# A nanobody against an anti-sigma factor antagonist

Let's begin with the surface our binder covers. It belongs to an anti-sigma factor antagonist from Amycolatopsis thermoflava, and it is mostly helical. One helix presents alanines, a methionine and a leucine, with glutamates toward one end. Beside it lies a glycine-rich turn, flanked by short helical stretches.

Here is the target sequence: MEGSERQREWPQDVWDVAAVTVEHVDTIVVVTARGDFDLVTVPRLRAALAQALAGEPSPAVLVVDLTEVTFFGAAAMAALLEAGEIGGESTELRLAASEQSQRFLRIGGLDQIFTLYRSLEGALST

And here is our starting nanobody, of 113 residues: EVQLVESGGGVVQPGGSLRLSCVASRILTDSDIMAWYRQTPGNQRDWLATILIGGIPVYADSVKGRFTVSRDNAKNTVYLQMNSLRPEDTALYYCRDLGRKYWGQGTLVTVSS

A model of the two together, with the target as the first chain:
């Protein structure tokens, strides 16, 4: 194993503050996000949303699971709005959000635009 | 009666600026979410910018740095300031109340030398 490191005062986990995955559940595509989404980290979310919407065929339902999101800033809200526009009438976009992450969405008013579900399971069950 | 009326469109040279206005027929507050879109013939409407609750602006990458959205609730008006205009910005521009899902009728912007 390599023993030479320059990083001492900042654990590696501090710099890996956001993760996004895409999976298919039957005919539903699920984009799952974890951690903090700001101007620096949002490109990961934006890329995952674009990938999910570009499928063949495009999905009838896209679930964005935000239940493990700890911060959701204006750049992330923009990414969701863009995804809603790309999906248009063809794709129903649903947001799964914990009580904490719903607060971020409500601050921006995204609850007026998207349907919020309390859990991923709720968002998947119609 | 129309709920949103856009104005301020016109013909401008490349590199020029225009300010579009969208006047609402009802009182706007900081709880209203307003957006701007544009459309060319035969294409879907493109989202450009949204002003979220609390006046928080968000932009599509294609216009970030060139366009600015703002709101004057005392005038029931949302603005789109467009700078450094290019021929590809030629389009019909719409405002939309995202919460109530209204569209305006649009105002035409032509960027041409």
């Amino acid at each position: 194993m390599e023993g030479s490191e320059r990083q001492r005062e900042w654990p590696q986990d501090v710099w890996d503050v956001a993760a996004v995955t895409v999976e298919h559940v039957d005919t539903i595509v699920v984009v799952t996000a974890r951690g903090d989404f700001d101007l620096v980290t949002v490109p990961r979310l934006r890329a995952a949303l674009a990938q999910a919407l570009a499928g063949e065929p495009s999905p009838a339902v896209l679930v964005v699971d935000l239940t493990e999101v700890t911060f959701f800033g204006a750049a992330a809200m923009a990414a969701l709005l863009e995804a809603g526009e790309i999906g248009g009438e063809s794709t129903e976009l649903r947001l799964a959000a914990s009580e904490q992450s719903q607060r971020f969405l409500r601050i921006g008013g995204l609850d007026q635009i998207f349907t919020l579900y309390r859990s991923l399971e709720g968002a998947l069950s119609t | 009666e129309v709920q949103l009326v856009e104005s301020g469109g016109g013909v401008v040279q490349p590199g020029g600026s225009l300010r579009l206005s969208c006047v609402a027929s009802r009182i706007l507050t900081d709880s209203d979410i307003m957006a701007w879109y544009r459309q060319t013939p035969g294409n879907q409407r493109d989202w450009l910018a949204t002003i979220l609750i609390g006046g928080i602006p968000v932009y599509a990458d294609s216009v970030k740095g060139r366009f600015t959205v703002s709101r004057d609730n005392a005038k029931n008006t949302v603005y789109l300031q467009m700078n450094s205009l290019r021929p590809e910005d030629t389009a019909l521009y719409y405002c939309r109340d995202l919460g109530r899902k209204y569209w305006g009728q649009g105002t035409l912007v032509t960027v041409s030398s």

Numbering runs sequentially along each chain, without an antibody scheme. Every structure and binding outcome here comes from computational prediction, with no assay behind it. Each mutant is compared with the best design so far, which we call the parent.

## CDR2 against the helix and the turn

We start with L52→Y in the binder's CDR2. The leucine rests against the target's M77, G108 and L110, bridging helix and turn. Computed binding goes down sharply. No reliable pose emerges, so we can only infer that tyrosine, with its ring and polar tip, fits this spot poorly.

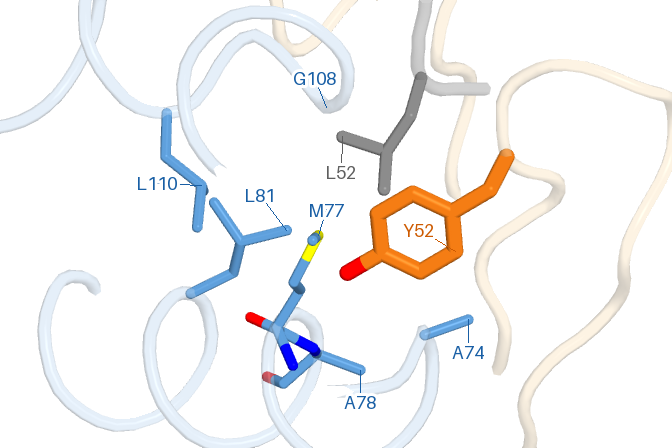
L52→Y near the target's M77, G108 and L110, with the old side chain gray, the new one orange and target residues blue. In every panel, a dashed line is a polar contact in that particular model; the text counts only contacts that most of the models share.

Next door is I53→Q. The isoleucine lies over the target's G108 and G109, and its backbone hydrogen-bonds to that of G108. Predicted binding is improved. Glutamine keeps those contacts and adds hydrogen bonds to the target's Q112 and the backbone of R106. Its amide probably satisfies polar groups that a hydrocarbon cannot. This mutant becomes the parent.

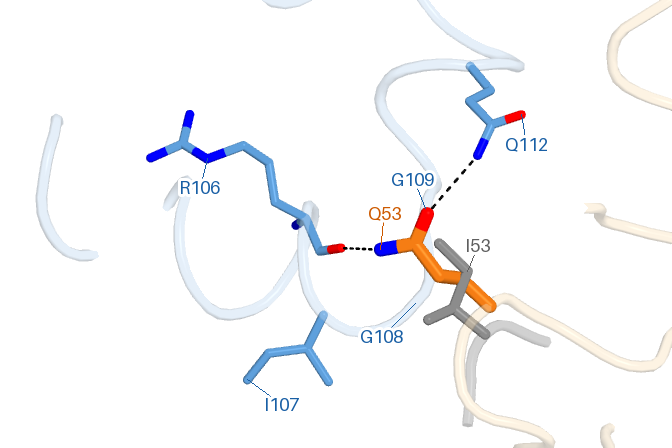
I53→Q beside the target's R106, G108, G109 and Q112.

Now take L52→G, where the parent's leucine touches the target's M77 and G108. The mutation is predicted to be strongly deleterious, and the complex cannot be placed with confidence. Glycine presumably leaves a gap and loosens the loop.

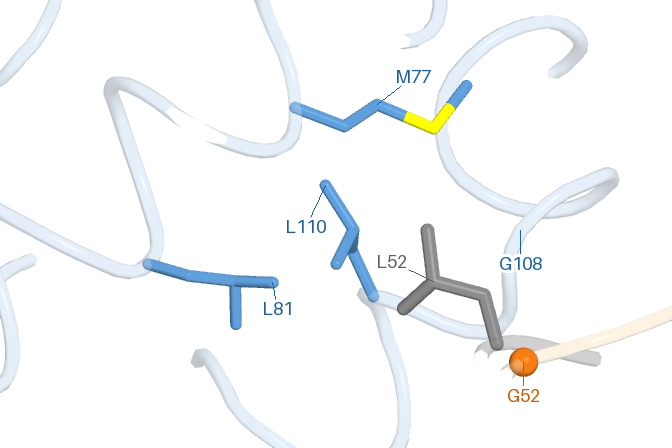
L52→G, laid onto the parent's pose, near the target's M77 and G108.

Further along CDR2 comes V58→Y. The valine sits against the target's A74 and A78, on the helix. Predicted binding is greatly reduced, again without a trustworthy pose. Alanines let a partner approach closely, which may leave too little room for a ring.

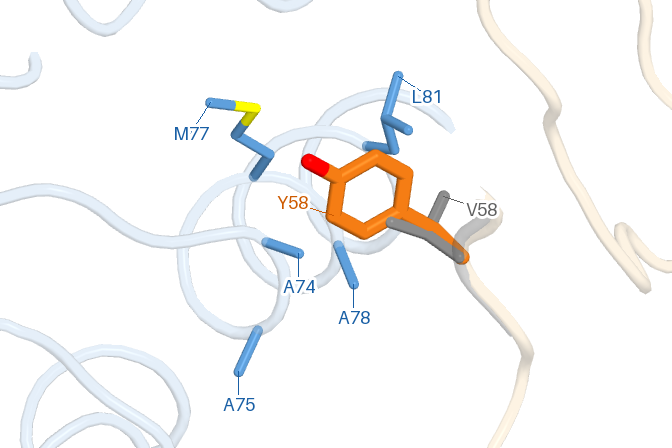
V58→Y, laid onto the parent's pose, near the target's A74 and A78.

What about L52→A, at the leucine that meets the target's M77 and G108? Computed binding goes a long way down, and the binder's position is uncertain. A methyl group is probably too short to connect helix and turn.

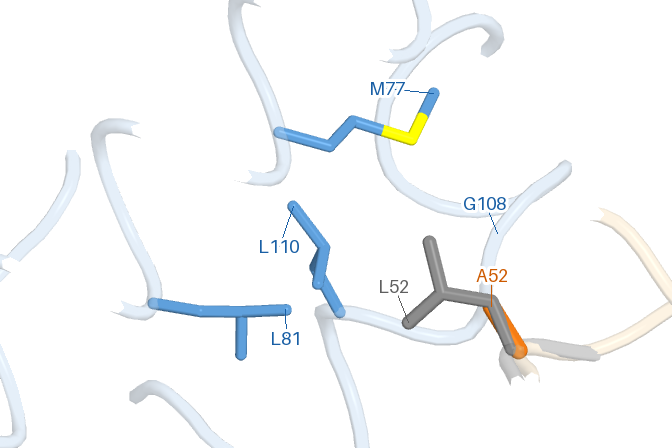
L52→A, laid onto the parent's pose, near the target's M77 and G108.

The next mutant combines Q53→N with V58→L. The glutamine bonds to the target's R106, G108 and Q112, while the valine covers A74 and A78. Together the mutations are predicted to be highly deleterious. The shorter amide might miss its partners, or the leucine might crowd the helix, but with no dependable structure we cannot choose.

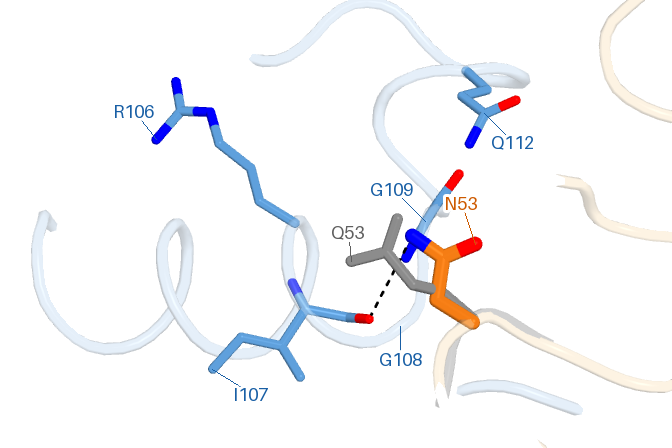
Q53→N beside the target's R106, G108 and Q112.

## CDR3 and the acidic edge

We move to CDR3 for L98→F and G99→I. The leucine contacts the target's I113, and the glycine just grazes Q112. Computed binding goes up. F98 now spans the target's L81 and I113, and I99 leans on Q112.

Elsewhere, the binder's I56 reaches the target's I107 and D61 makes a backbone hydrogen bond to E82, while the S31 bond to Q112 and the Q53 bond to R106 drop out. More buried nonpolar surface plausibly outweighs the losses, though neither mutation can take the credit alone. Both are carried forward.

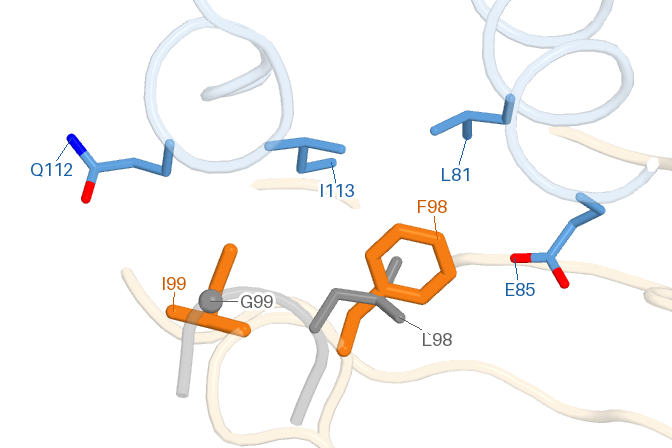
L98→F and G99→I with the target's L81, Q112 and I113.

Then we have Y59→S with R96→K. The tyrosine only brushes the target's A78, and the arginine hardly meets E85. The pair is predicted to be beneficial. S59 makes no lasting contact, but K96 lies against E85 and forms a salt bridge with it.

The binder's Y37 moves its hydrogen bond from the target's E85 to E82, and S31 regains its bond to Q112. Lysine and arginine are both positive, so geometry may be what lets this bridge form, although a contribution from S59 cannot be excluded. This is our new parent.

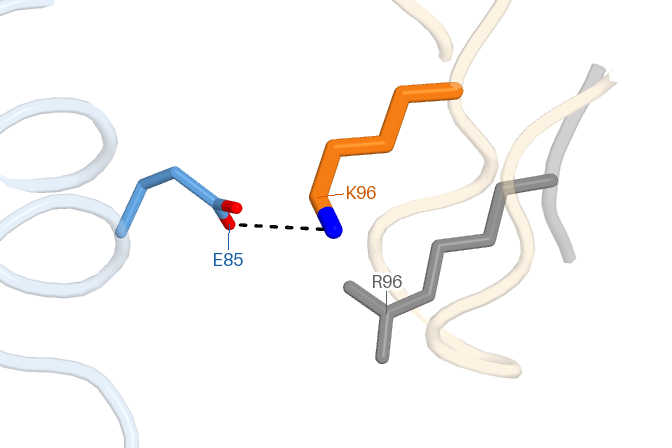
R96→K next to the target's E85.

Consider Q53→S together with K96→R. The glutamine now bonds to the target's R106, I107, G108 and Q112, and the lysine pairs with E85. Predicted binding is reduced. S53 keeps only its contacts with G108, R96 fails to engage the target, and the binder's Y37 returns to E85. Either weakened site could be responsible.

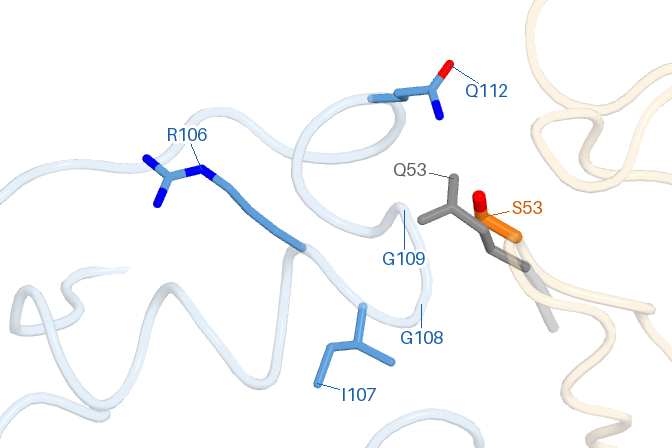
Q53→S beside the target's R106, I107, G108 and Q112.

## The nonpolar patch and its rim

Our next pair is L52→T and I99→V. In this parent the leucine touches the target's A74, M77 and G108, and the isoleucine touches Q112 and I113. Computed binding goes down steeply, leaving no credible pose. Both side chains shrink, and given the earlier single mutants, position 52 is the likelier cause.

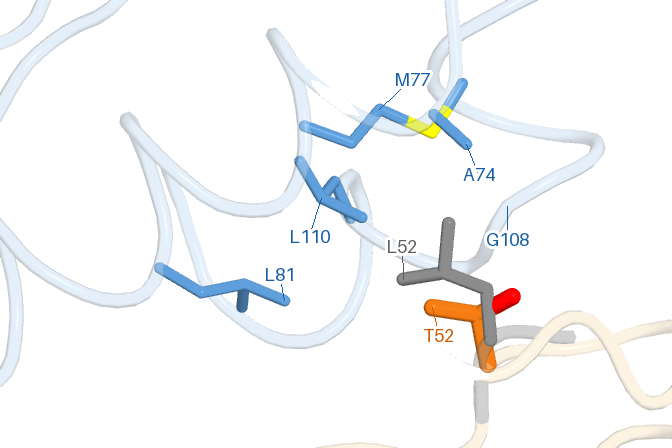
L52→T near the target's A74, M77 and G108.

At the same positions, with the same contacts at stake, we try L52→Y and I99→W. Predicted binding is severely reduced, and the docking is again unreliable. Y52 had a similar effect alone in the starting design, so we learn little about tryptophan at 99.

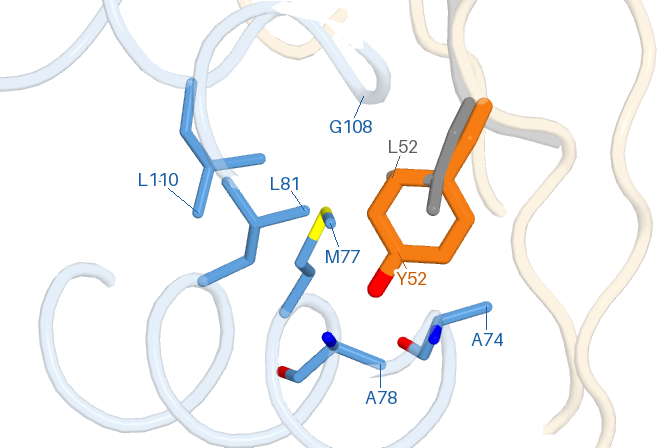
L52→Y, laid onto the parent's pose, near the target's A74, M77 and G108.

Now I33→L in CDR1 joins I56→S in CDR2. I33 rests on the target's G109, while I56 skims A74 and I107. This mutant is predicted to be strongly deleterious. L33 extends to the target's L81 and I113, S56 has no stable contact, and the binder loses both the F98 contact with I113 and the Y37 bond to E82. Perhaps L33 competes with F98 for space, or perhaps I56 matters more than its light contacts suggest.

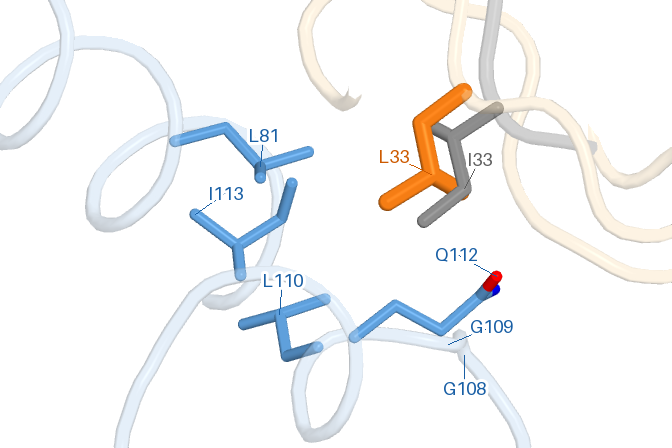
I33→L among the target's L81, G109 and I113.

Next, Q53→I and K96→R restore the starting residues at the glutamine bonded to the target's turn and the lysine paired with E85. Computed binding goes down. I53 still covers G108 and G109 and keeps the backbone bond, but the side-chain hydrogen bonds disappear, as does the salt bridge at 96. That agrees with the earlier gains, without telling us how the loss divides.

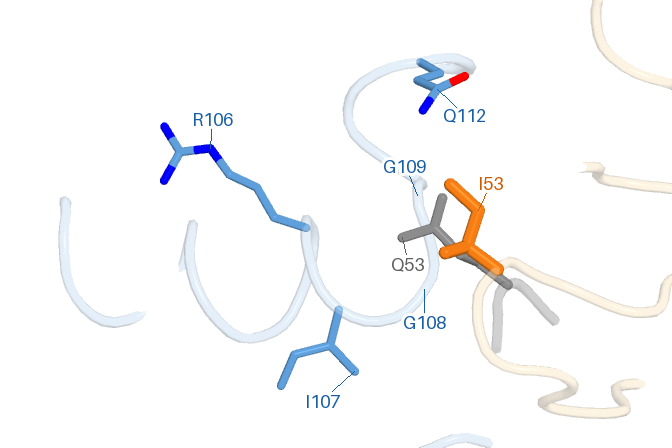
Q53→I beside the target's R106, G108, G109 and Q112.

Staying on the rim, we take S31→H and Q53→R. The serine makes a backbone hydrogen bond to the target's Q112, and the glutamine bonds to Q112 and along the turn. Predicted binding is essentially unchanged. H31 preserves the backbone bond. R53 still bonds to R106 and G108, and trades the bonds to I107 and Q112 for packing and a salt bridge with the target's D111. The exchange seems to be about even, and the parent stays.

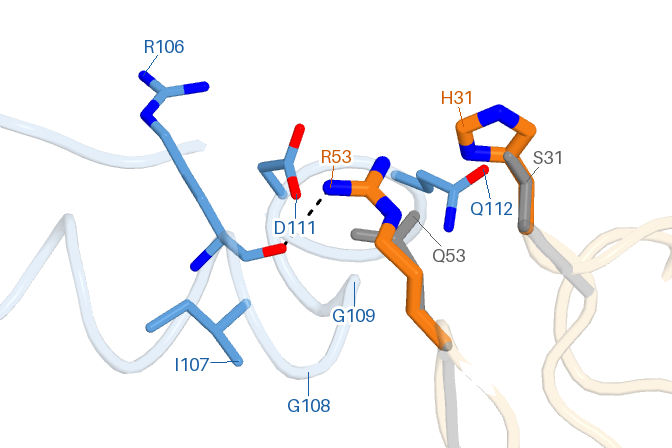
S31→H and Q53→R with the target's R106, G108, D111 and Q112.

## Along the helix face

Here are L52→I and V58→L. The leucine meets the target's A74, M77 and G108, and the valine now sits on A74 and A75. Predicted binding is reduced by a wide margin. I52 touches G108 and L110 but leaves the helix, while L58 spreads across A74, M77, A78 and L81. The binder's S31, Y37 and Q53 lose their bonds to Q112, E82 and R106, respectively. These modest changes in shape may shift the whole nanobody, though we cannot separate their effects.

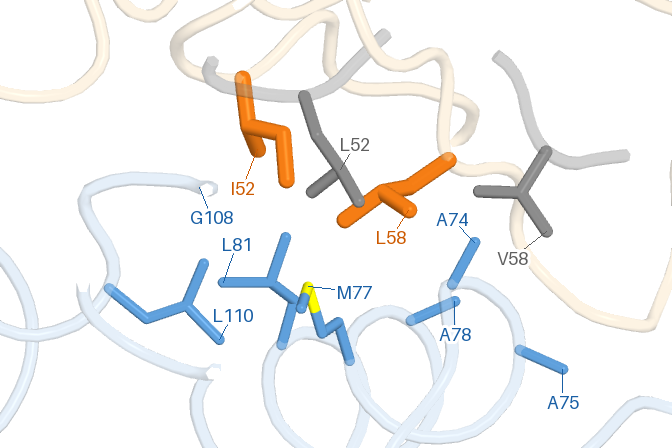
L52→I and V58→L with the target's A74, M77, A78, L81 and G108.

Then comes L52→F with F98→M. The leucine bridges helix and turn, and the phenylalanine spans the target's L81 and I113. The combination is predicted to be very deleterious. F52 adds contacts with A78, L81 and L110, but M98 loses I113, and the same hydrogen bonds vanish as in the previous mutant. The ring may wedge the surfaces apart, or methionine may fill its site less well. Touching more residues evidently does not guarantee a better fit.

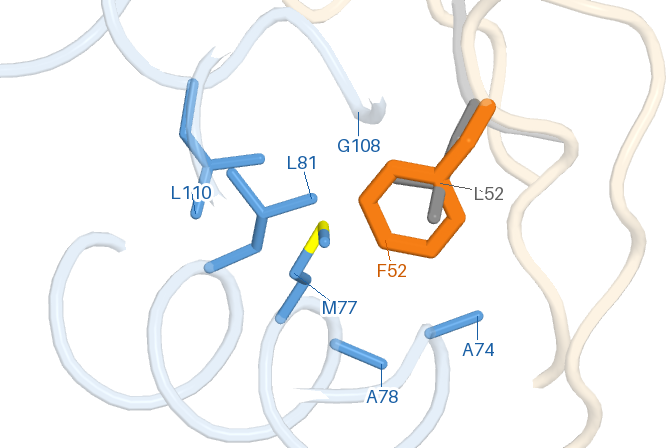
L52→F among the target's M77, A78, L81, G108 and L110.

## Around the target's Q112

Now Q53→S is paired with G55→N. The glutamine bonds to the target's turn and Q112, whereas the glycine has no regular partner. This mutant is predicted to be roughly neutral. S53 holds G108 and this time also hydrogen-bonds to Q112. N55 stays clear of the target, and the binder's K64 loses contact with the target's L39.

Since serine is tolerated here, K96→R looks the likelier cause of the earlier decline with Q53→S, although N55 could be compensating. We keep the parent.

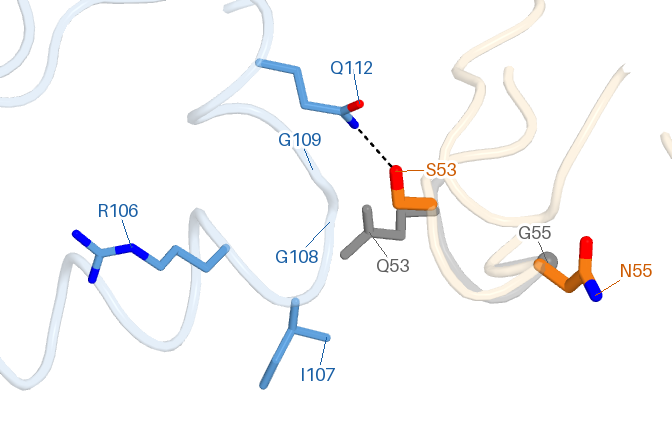
Q53→S and G55→N near the target's G108, G109 and Q112.

Consider S31→L, at the serine with a backbone hydrogen bond to the target's Q112. Computed binding goes down. The leucine makes only glancing contact with Q112, and the bond is gone. So are the binder's Y37 bond to E82, the Q53 bond to I107 and the K96 packing against E85. A greasy side chain may unsettle this polar rim, where histidine was accommodated.

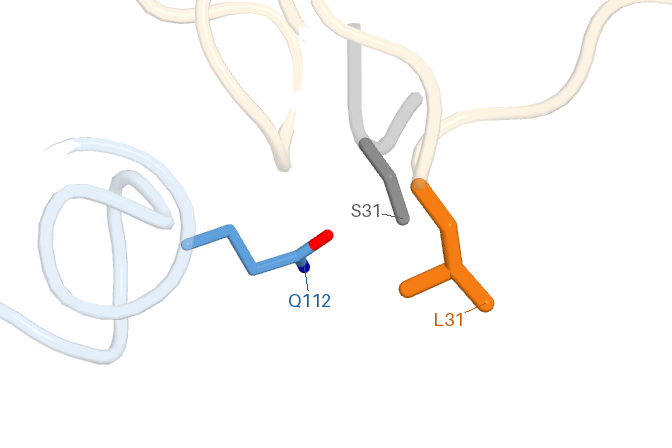
S31→L next to the target's Q112.

## What this target wants

The best design carries I53→Q, Y59→S, R96→K, L98→F and G99→I. Its predicted binding is greatly improved over the start, and its interface is modelled with confidence.

Its sequence is: EVQLVESGGGVVQPGGSLRLSCVASRILTDSDIMAWYRQTPGNQRDWLATILQGGIPVSADSVKGRFTVSRDNAKNTVYLQMNSLRPEDTALYYCKDFIRKYWGQGTLVTVSS

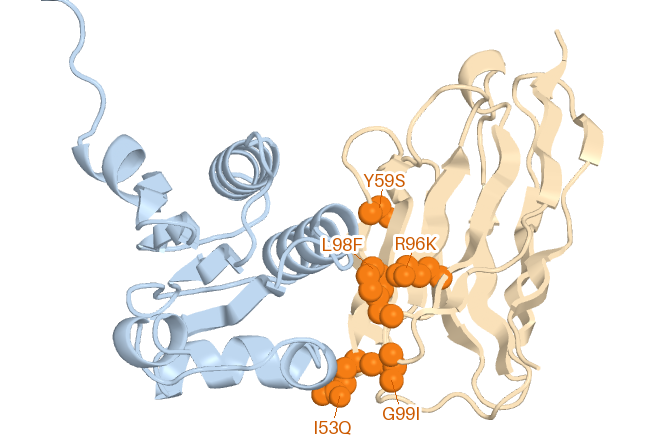
The final complex, with the target pale blue, the binder pale orange and side chains that differ from the start as orange spheres.

At the center, the predictions favor closely fitted nonpolar side chains. The binder's L52 bridges the target's A74, M77 and G108, and every mutant that replaces it, with something smaller, larger or differently branched, fares far worse. They also favor keeping the compact V58 against the helix, and I33 with I56 near the turn. In CDR3 they support more bulk, with F98 over the target's L81 and I113, and I99 against Q112 and I113.

Around the edge, the predictions favor polar partners. Position 53 keeps its backbone bond to the target's G108 and does well with a side chain that donates hydrogen bonds: glutamine or, in the combinations tried, arginine or serine. The binder's S31 holds Q112, while K96, introduced together with S59, pairs with E85. In the framework, Y37 bonds to the target's E82 and W47 covers A78 and E82.

The predictions argue against replacing L52, enlarging V58, putting leucine at 31 or returning to arginine at 96, and against any extra packing that costs the surrounding hydrogen bonds.